Student: The target is the phosphocarrier protein HPr from a Gammaproteobacteria bacterium. The site is mostly helical, with greasy side chains lying among charged ones. How can a nanobody cover the former while satisfying the latter?

Target: MSEPMVIRHCCKIVNNHGLHTRSAAAIVELAKRFQCSIVLSSDKGESDATDMLRLMLLEASIDKEICIEASGEGAKEAVIAMTELIETGFGE

Starting nanobody: QVQLQESGGGLVQPGGSLRLSCAASGRTSNFRAMSWFRQAPGKEREFVAVATSIIGSTFYADSVQGRFTVSRDDAKNTVYLQMNSLKPEDTAVYYCAIETLPRFPFDVDYWGQGTQVTVSS

In silico complex, binder last:
Amino acid sequence: MSEPMVIRHCCKIVNNHGLHTRSAAAIVELAKRFQCSIVLSSDKGESDATDMLRLMLLEASIDKEICIEASGEGAKEAVIAMTELIETGFGE
Amino acid sequence: QVQLQESGGGLVQPGGSLRLSCAASGRTSNFRAMSWFRQAPGKEREFVAVATSIIGSTFYADSVQGRFTVSRDDAKNTVYLQMNSLKPEDTAVYYCAIETLPRFPFDVDYWGQGTQVTVSS
């Protein structure tokens, strides 16, 4: 039996340009592949992973911590995917 | 083209340990996730563990959490899987993988040939 739970993982930005238009778009495209709720946060606030404008307001530059929270079906897979995207530098 | 070569499989008694290695040859990137999958007879290939980067995060399937450890050696372009407290249920062919650029987890660009792990008395 599955139980509802929130999966949370924090990691650091590794690419020089950080979270910007192209990397935020990559987050949005990845989030669309999951049916669970995904929220990213930084010391500047939080954003749903599908909200491109609010993602850019997180102002995440290299070495800044970004935390990922997901809940619902597939939440563990979503956290893994977002962590992989961030820690591989958004394909940059 | 990248080629992956697994080694370290074999026969071990329940409760024993094995260390799998997977060396990548060809052009690779330290920024690509490297992972382990396994396939038991008659079952679908399933995720075991991933190292997202050399200094990044590691994640494990629930069935192996606390017993298996994935690690990477950047100088040798090699990923390892330390398997402790092995159970008969761990019997499978173990595959090393390099994942695609992060568009979806467990999308694999390159698979290794596989190494057999058998846990039996």

Tutor: Each mutation probes that balance. All structures and binding outcomes here are computed, and none has been measured. Numbering is sequential along each chain, not by an antibody scheme.

Student: With the starting nanobody as baseline, what does p.Arg32Phe/p.Phe106Leu do? Binder Arg32 has no steady partner, while Phe106 in CDR3 rests against target Ile80.

Tutor: Predicted affinity falls sharply, and no reliable pose emerges. Leucine may cover Ile80 less well, but either mutation could be responsible.

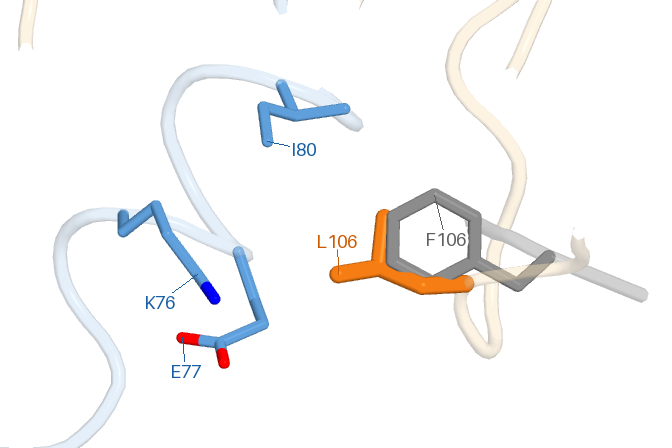
The p.Phe106Leu mutation, old side chain gray and new orange, with target Lys76, Glu77 and Ile80 in blue. Dashes in these pictures mark polar contacts in a single prediction; the text follows the consensus of the predictions, so the two can differ.

Student: And p.Phe59Leu/p.Glu99Gly? Phe59 in CDR2 lies against target His9, Val79, Ile80 and Thr83; Glu99 in CDR3 sits near the like charge of target Glu84.

Tutor: The modelled interaction gets much weaker, with no dependable placement. Losing the ring plausibly outweighs any relief of repulsion, though glycine could also loosen CDR3.

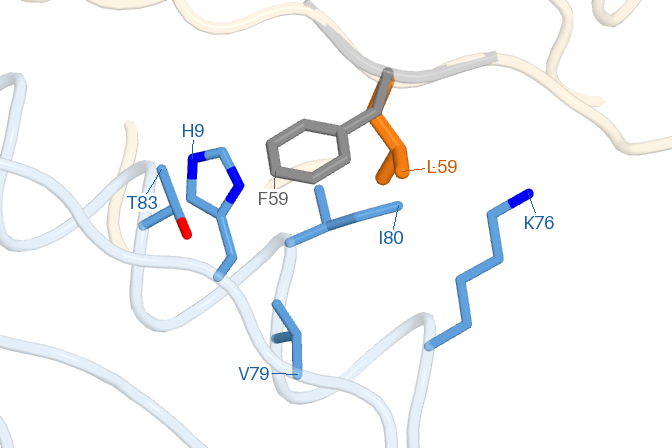
The p.Phe59Leu site with target His9, Val79, Ile80 and Thr83.

Student: What about p.Ser57Gln/p.Pro102Asn/p.Pro105Phe? Ser57 in CDR2 hydrogen-bonds to target His9 and Glu87. In CDR3, Pro102 meets target Glu84, Leu85 and Thr88, and Pro105 meets target Phe34 and Ala81.

Tutor: Predicted affinity falls steeply. The pose is uncertain, and the three effects cannot be separated.

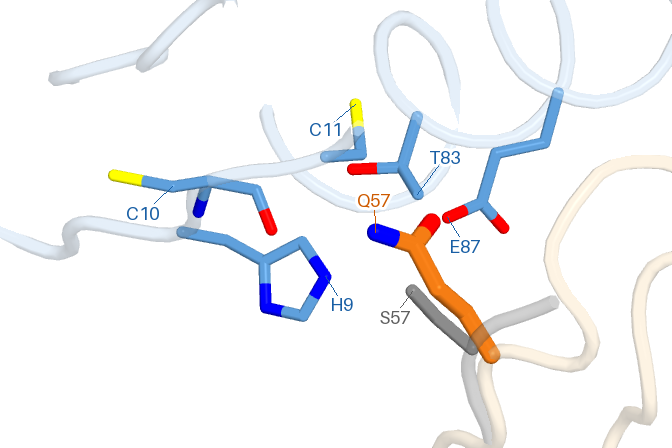
The p.Ser57Gln site with target His9, Thr83 and Glu87.

Student: Consider p.Phe31Lys/p.Ile55Gly/p.Phe104Asn. Phe31 in CDR1 grazes target Thr88, Ile55 in CDR2 has no steady contact, and Phe104 in CDR3 leans on target Arg33.

Tutor: Predicted affinity rises greatly, making this the baseline. Lys31 hydrogen-bonds to the backbone of target Glu92, Gly55 stays free, and Asn104 only brushes Arg33. Binder Pro102 trades target Glu84 for Gly91, while Pro105 gains target Leu30 and Phe106 gains target Ala81. The new bond and resettled CDR3 may both help, but no single mutation can take the credit.

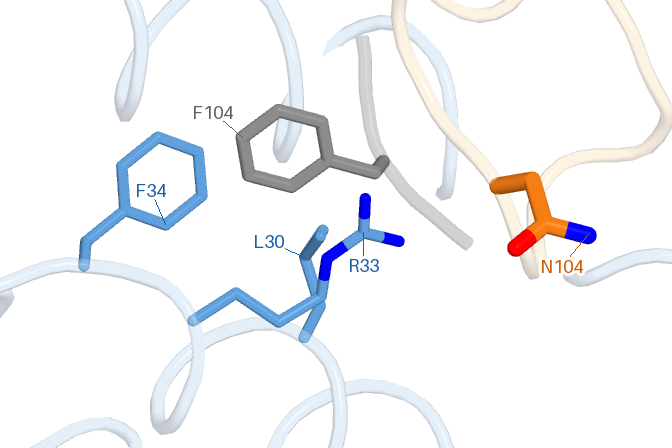
The p.Phe104Asn site with target Leu30, Arg33 and Phe34.

Student: What of p.Ser57Asn alone, at the serine bonded to target His9 and Glu87?

Tutor: The modelled interaction becomes far weaker, leaving no trustworthy pose. An amide can hydrogen-bond too, so the small hydroxyl's geometry probably matters.

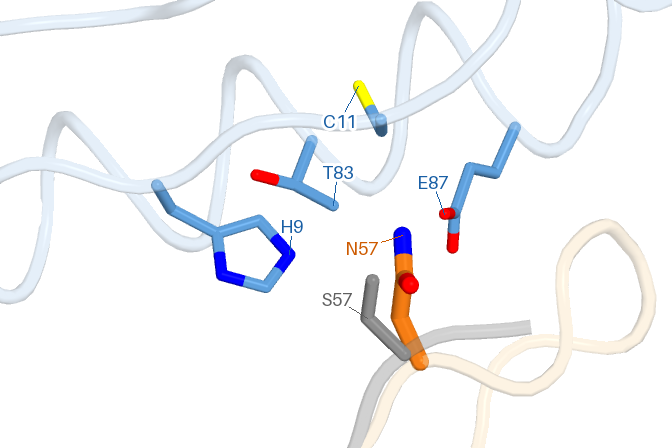
The p.Ser57Asn site with target His9 and Glu87.

Student: And p.Gly56Tyr/p.Phe59Asn? Gly56 in CDR2 skims target Glu87, and Phe59 covers target His9, Ile80 and Thr83.

Tutor: There is a large fall in predicted affinity, and no settled pose. Tyrosine may crowd the loop, and asparagine is a poor match for a greasy patch.

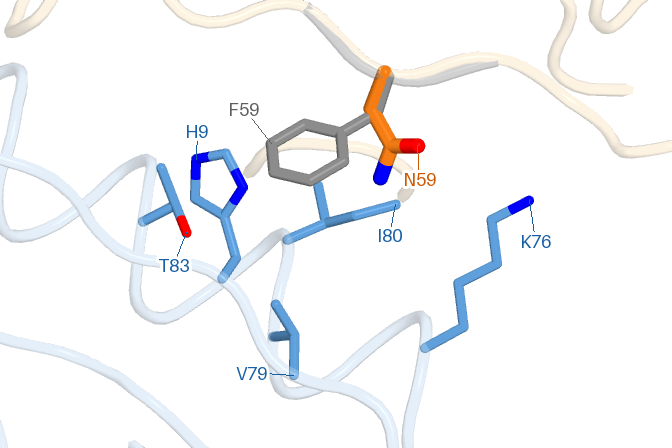
The p.Phe59Asn site with target His9, Ile80 and Thr83.

Student: How does p.Asn104Arg fare, where asparagine brushes target Arg33?

Tutor: The modelled interaction gets stronger, and this becomes the baseline. Arginine also hardly touches Arg33, but the pose shifts. Binder Val50 meets target Ile80, and binder Ser53 hydrogen-bonds to target Glu84 through backbone and side chain. Binder Ala33 and Thr52 stop packing against Glu84, and Lys31 loses its bond. The benefit seems indirect, since arginine's own contacts don't explain it.

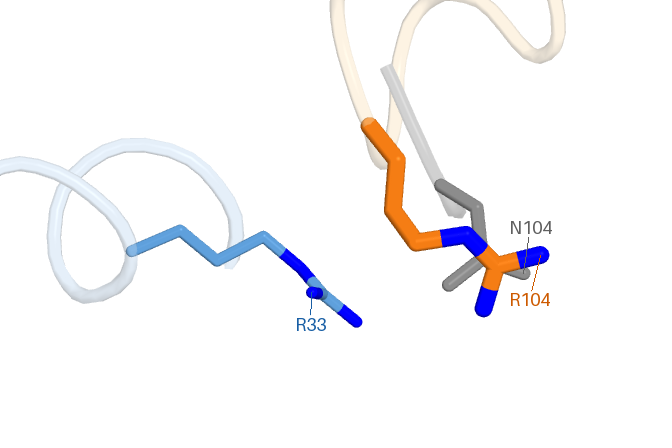
The p.Asn104Arg site with target Arg33.

Student: What about p.Ser53Lys/p.Gly56Leu? Ser53 holds target Glu84, and Gly56 skims target Glu87.

Tutor: Predicted affinity falls heavily, and the binder cannot be placed reliably. Although lysine complements these acids in charge, either larger side chain may not fit.

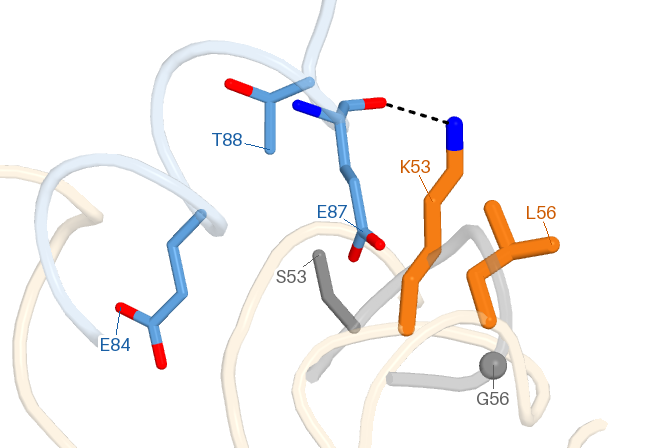
The p.Ser53Lys/p.Gly56Leu sites with target Glu84, Glu87 and Thr88.

Student: And p.Ile54Thr/p.Phe59His? Ile54 in CDR2 lightly touches target Glu87; Phe59 covers the patch around target Ile80.

Tutor: The modelled interaction weakens greatly, with no clear pose. Histidine may be too polar for that patch, though the threonine could contribute.

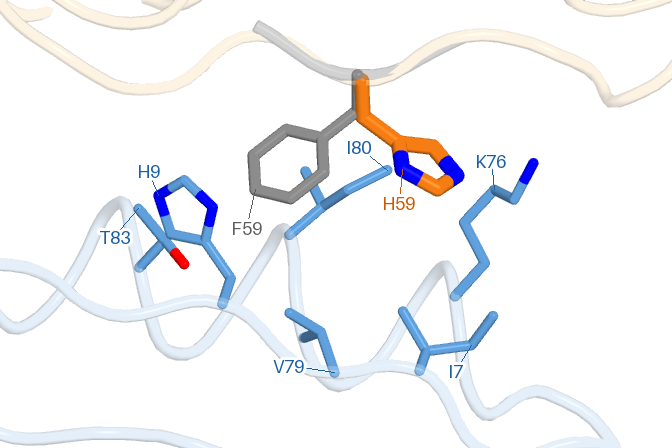
The p.Phe59His site with target His9, Val79, Ile80 and Thr83.

Student: What does p.Arg103Ala do? This CDR3 arginine sits near another positive charge, target Arg33.

Tutor: Predicted affinity falls. Ala103 meets target Glu84 in a shifted pose. Binder Lys31 and Thr52 regain contacts, but Val50 leaves target Ile80, and Ser53 swaps target Glu84 for the backbone of Glu87. Those losses may outweigh the relieved repulsion.

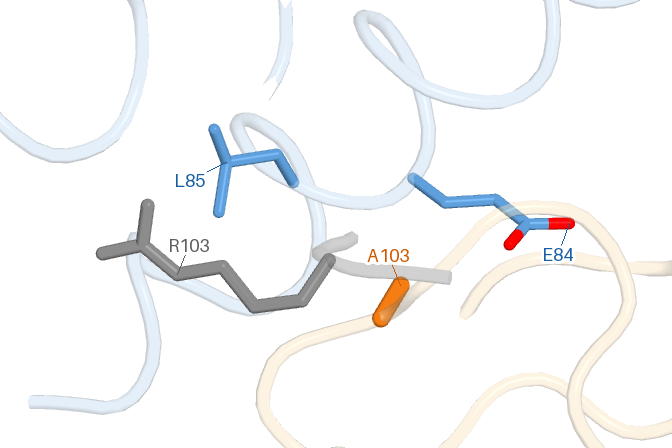
The p.Arg103Ala site with target Glu84 and Leu85.

Student: Consider p.Gly55Met/p.Phe59Tyr/p.Arg104Leu. Gly55 grazes target Glu87, Phe59 covers its usual patch, and Arg104 grazes target Arg33.

Tutor: The modelled interaction gets much weaker. Without a credible pose, contacts cannot say which mutation matters.

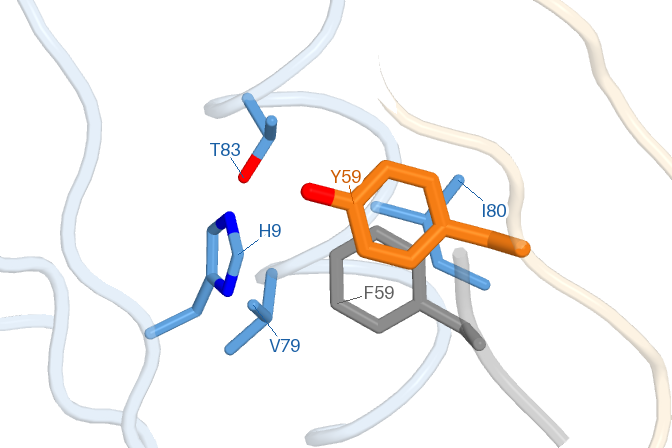
The p.Phe59Tyr site with target His9, Val79, Ile80 and Thr83.

Student: And p.Leu101Asn? This CDR3 leucine rests on target Ile80, Ala81 and Glu84.

Tutor: Predicted affinity falls sharply. Asn101 finds no steady partner, the pose moves, and binder Val50 and Ser53 lose their contacts. Leucine probably provides a nonpolar anchor that a similarly sized amide cannot.

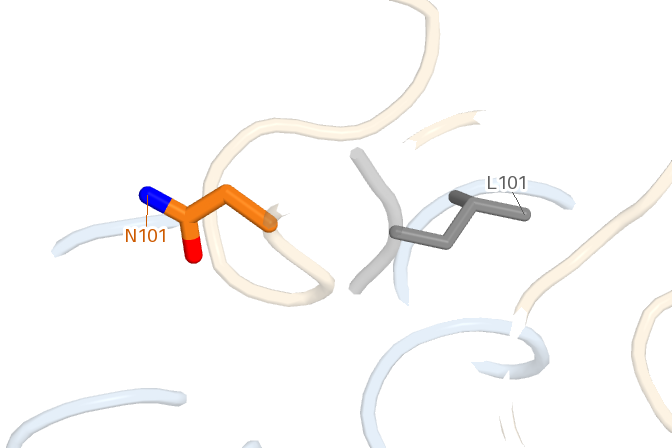
A close-up of p.Leu101Asn.

Student: What about p.Ser53Asn/p.Gly55Gln? Ser53 bonds to target Glu84, and Gly55 skims target Glu87.

Tutor: A far weaker modelled interaction results. The pose shifts, Asn53 bonds to the backbone of Glu87 instead, and Gln55 has no steady contact. Binder Leu101 leaves target Ile80 and Ala81, suggesting that changes in CDR2 can unseat CDR3.

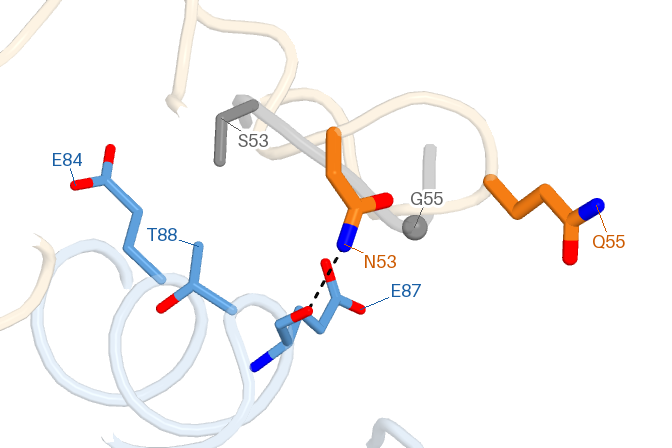
The p.Ser53Asn/p.Gly55Gln sites with target Glu84, Glu87 and Thr88.

Student: How does p.Arg103Gly fare, at the arginine near target Arg33?

Tutor: Predicted affinity falls. Gly103 just brushes target Leu30, Arg33 and Leu85. As with alanine, binder Val50 loses target Ile80 and Ser53 loses target Glu84, so arginine may support that arrangement indirectly.

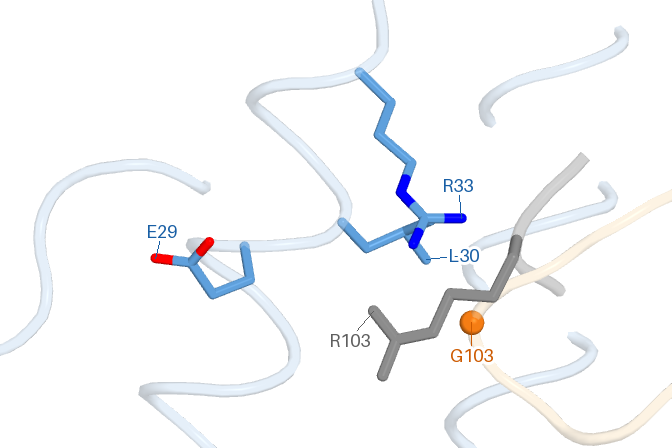
The p.Arg103Gly site with target Glu29, Leu30 and Arg33.

Student: And p.Glu99Pro/p.Pro102Asn? Glu99 currently has no steady partner, while Pro102 lies against target Ala81, Glu84 and Leu85.

Tutor: Predicted affinity rises, and both mutations join the baseline. Pro99 also lacks a partner, and Asn102 touches the target only lightly. Binder Arg104, however, now lies against target Phe34 and Gly74 and forms a salt bridge with Glu73, while binder Ser57, Leu101 and Pro105 lose some packing. A reshaped CDR3 probably brings arginine to the acid, though neither mutation is tested alone.

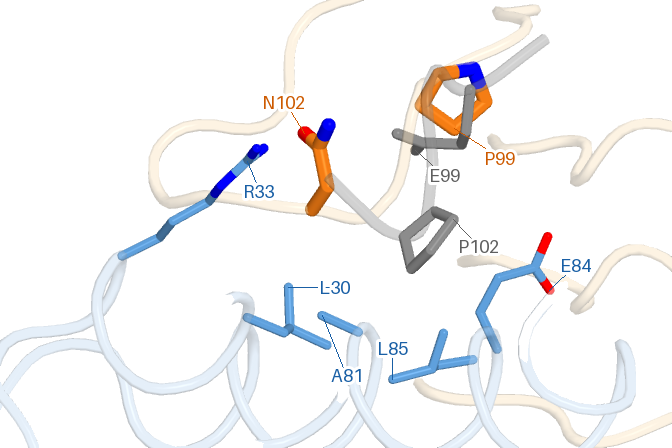
The p.Glu99Pro/p.Pro102Asn sites with target Arg33, Ala81, Glu84 and Leu85.

Student: What does p.Ser57Trp do? The serine still bonds to target His9 and Glu87.

Tutor: The modelled interaction weakens drastically, with no reliable pose. Like the asparagine and glutamine designs, this suggests little room here.

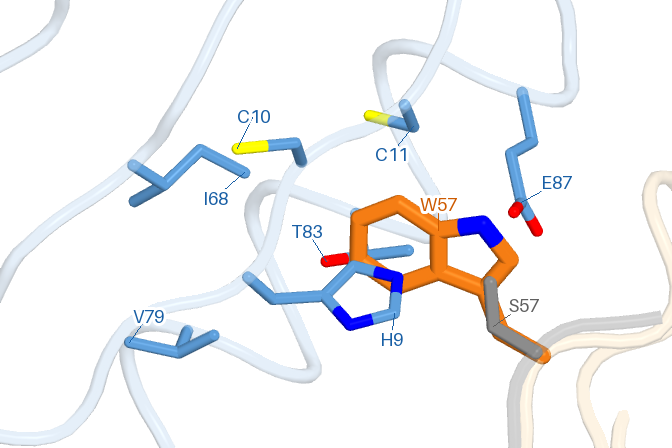
The p.Ser57Trp site with target His9, Thr83 and Glu87.

Student: And p.Ala33Gly/p.Phe106Leu? Binder Ala33 in CDR1 grazes target Glu84; Phe106 rests on target Glu77 and Ile80.

Tutor: Predicted affinity falls a long way. The Gly33 backbone bonds to Glu84, but Leu106 merely brushes Glu77. Binder Lys31 and Thr52 gain contacts as Val50 and Ser53 lose theirs. Uncovering Ile80 is a plausible cause, although both Leu106 designs carry another mutation.

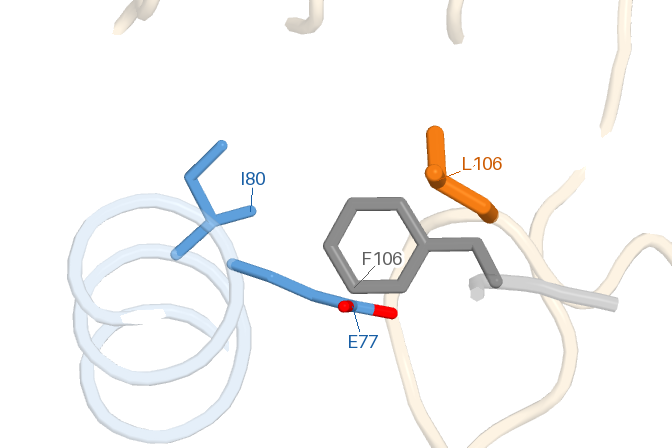
The p.Phe106Leu site with target Glu77 and Ile80.

Student: What about p.Phe59Tyr alone, at the ring against target His9, Val79, Ile80 and Thr83?

Tutor: The modelled interaction gets far weaker, and no convincing pose remains. Only a hydroxyl is added, so the patch probably demands both phenylalanine's shape and its nonpolar edge.

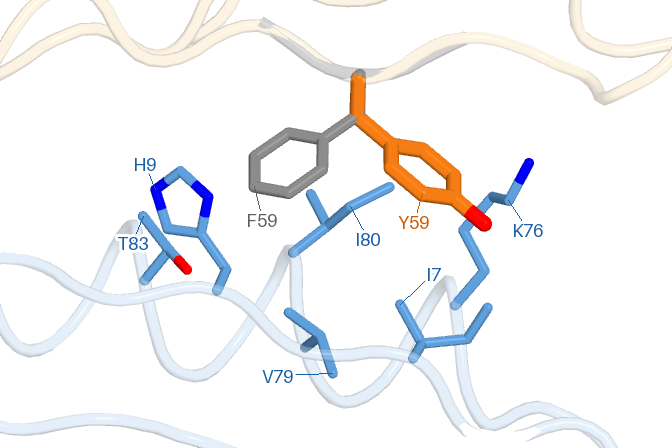
The p.Phe59Tyr site with target Ile7, His9, Val79, Ile80 and Thr83.

Student: Which design comes out best?

Tutor: The one carrying p.Phe31Lys/p.Ile55Gly/p.Glu99Pro/p.Pro102Asn/p.Phe104Arg, with a confidently modelled interface and predicted affinity far above the start.

Its sequence: QVQLQESGGGLVQPGGSLRLSCAASGRTSNKRAMSWFRQAPGKEREFVAVATSIGGSTFYADSVQGRFTVSRDDAKNTVYLQMNSLKPEDTAVYYCAIPTLNRRPFDVDYWGQGTQVTVSS

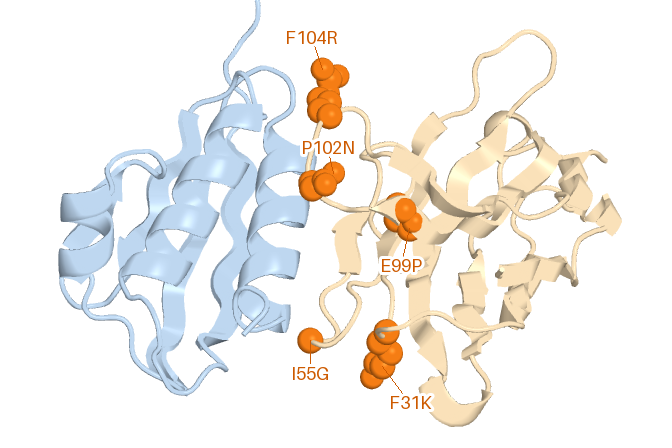
The final complex, target pale blue and binder pale orange, with side chains that differ from the start as orange spheres.

Student: So what does this target want from a binder?

Tutor: The predictions favor nonpolar cover around target Ile80, supplied by binder Val50, Phe59, Leu101 and Phe106. Beside it, they favor small hydrogen-bonding residues in CDR2: Ser53 for target Glu84, Thr52 and the Gly55 backbone for target Glu87, and Ser57 for target His9 and Glu87. Charges pair up nearby, binder Asp62 with target Lys76, and binder Arg104 with target Glu73 and Glu77.

The clearest evidence comes from single mutations, which argue against enlarging binder Ser57, adding a hydroxyl to Phe59, making Leu101 polar or trimming Arg103. Bulk at binder positions 53, 55 and 56 and loss of the Phe106 ring look unfavorable too, though only combined mutations test them. The roles of Val50, Thr52 and Asp62 rest on modelled contacts alone.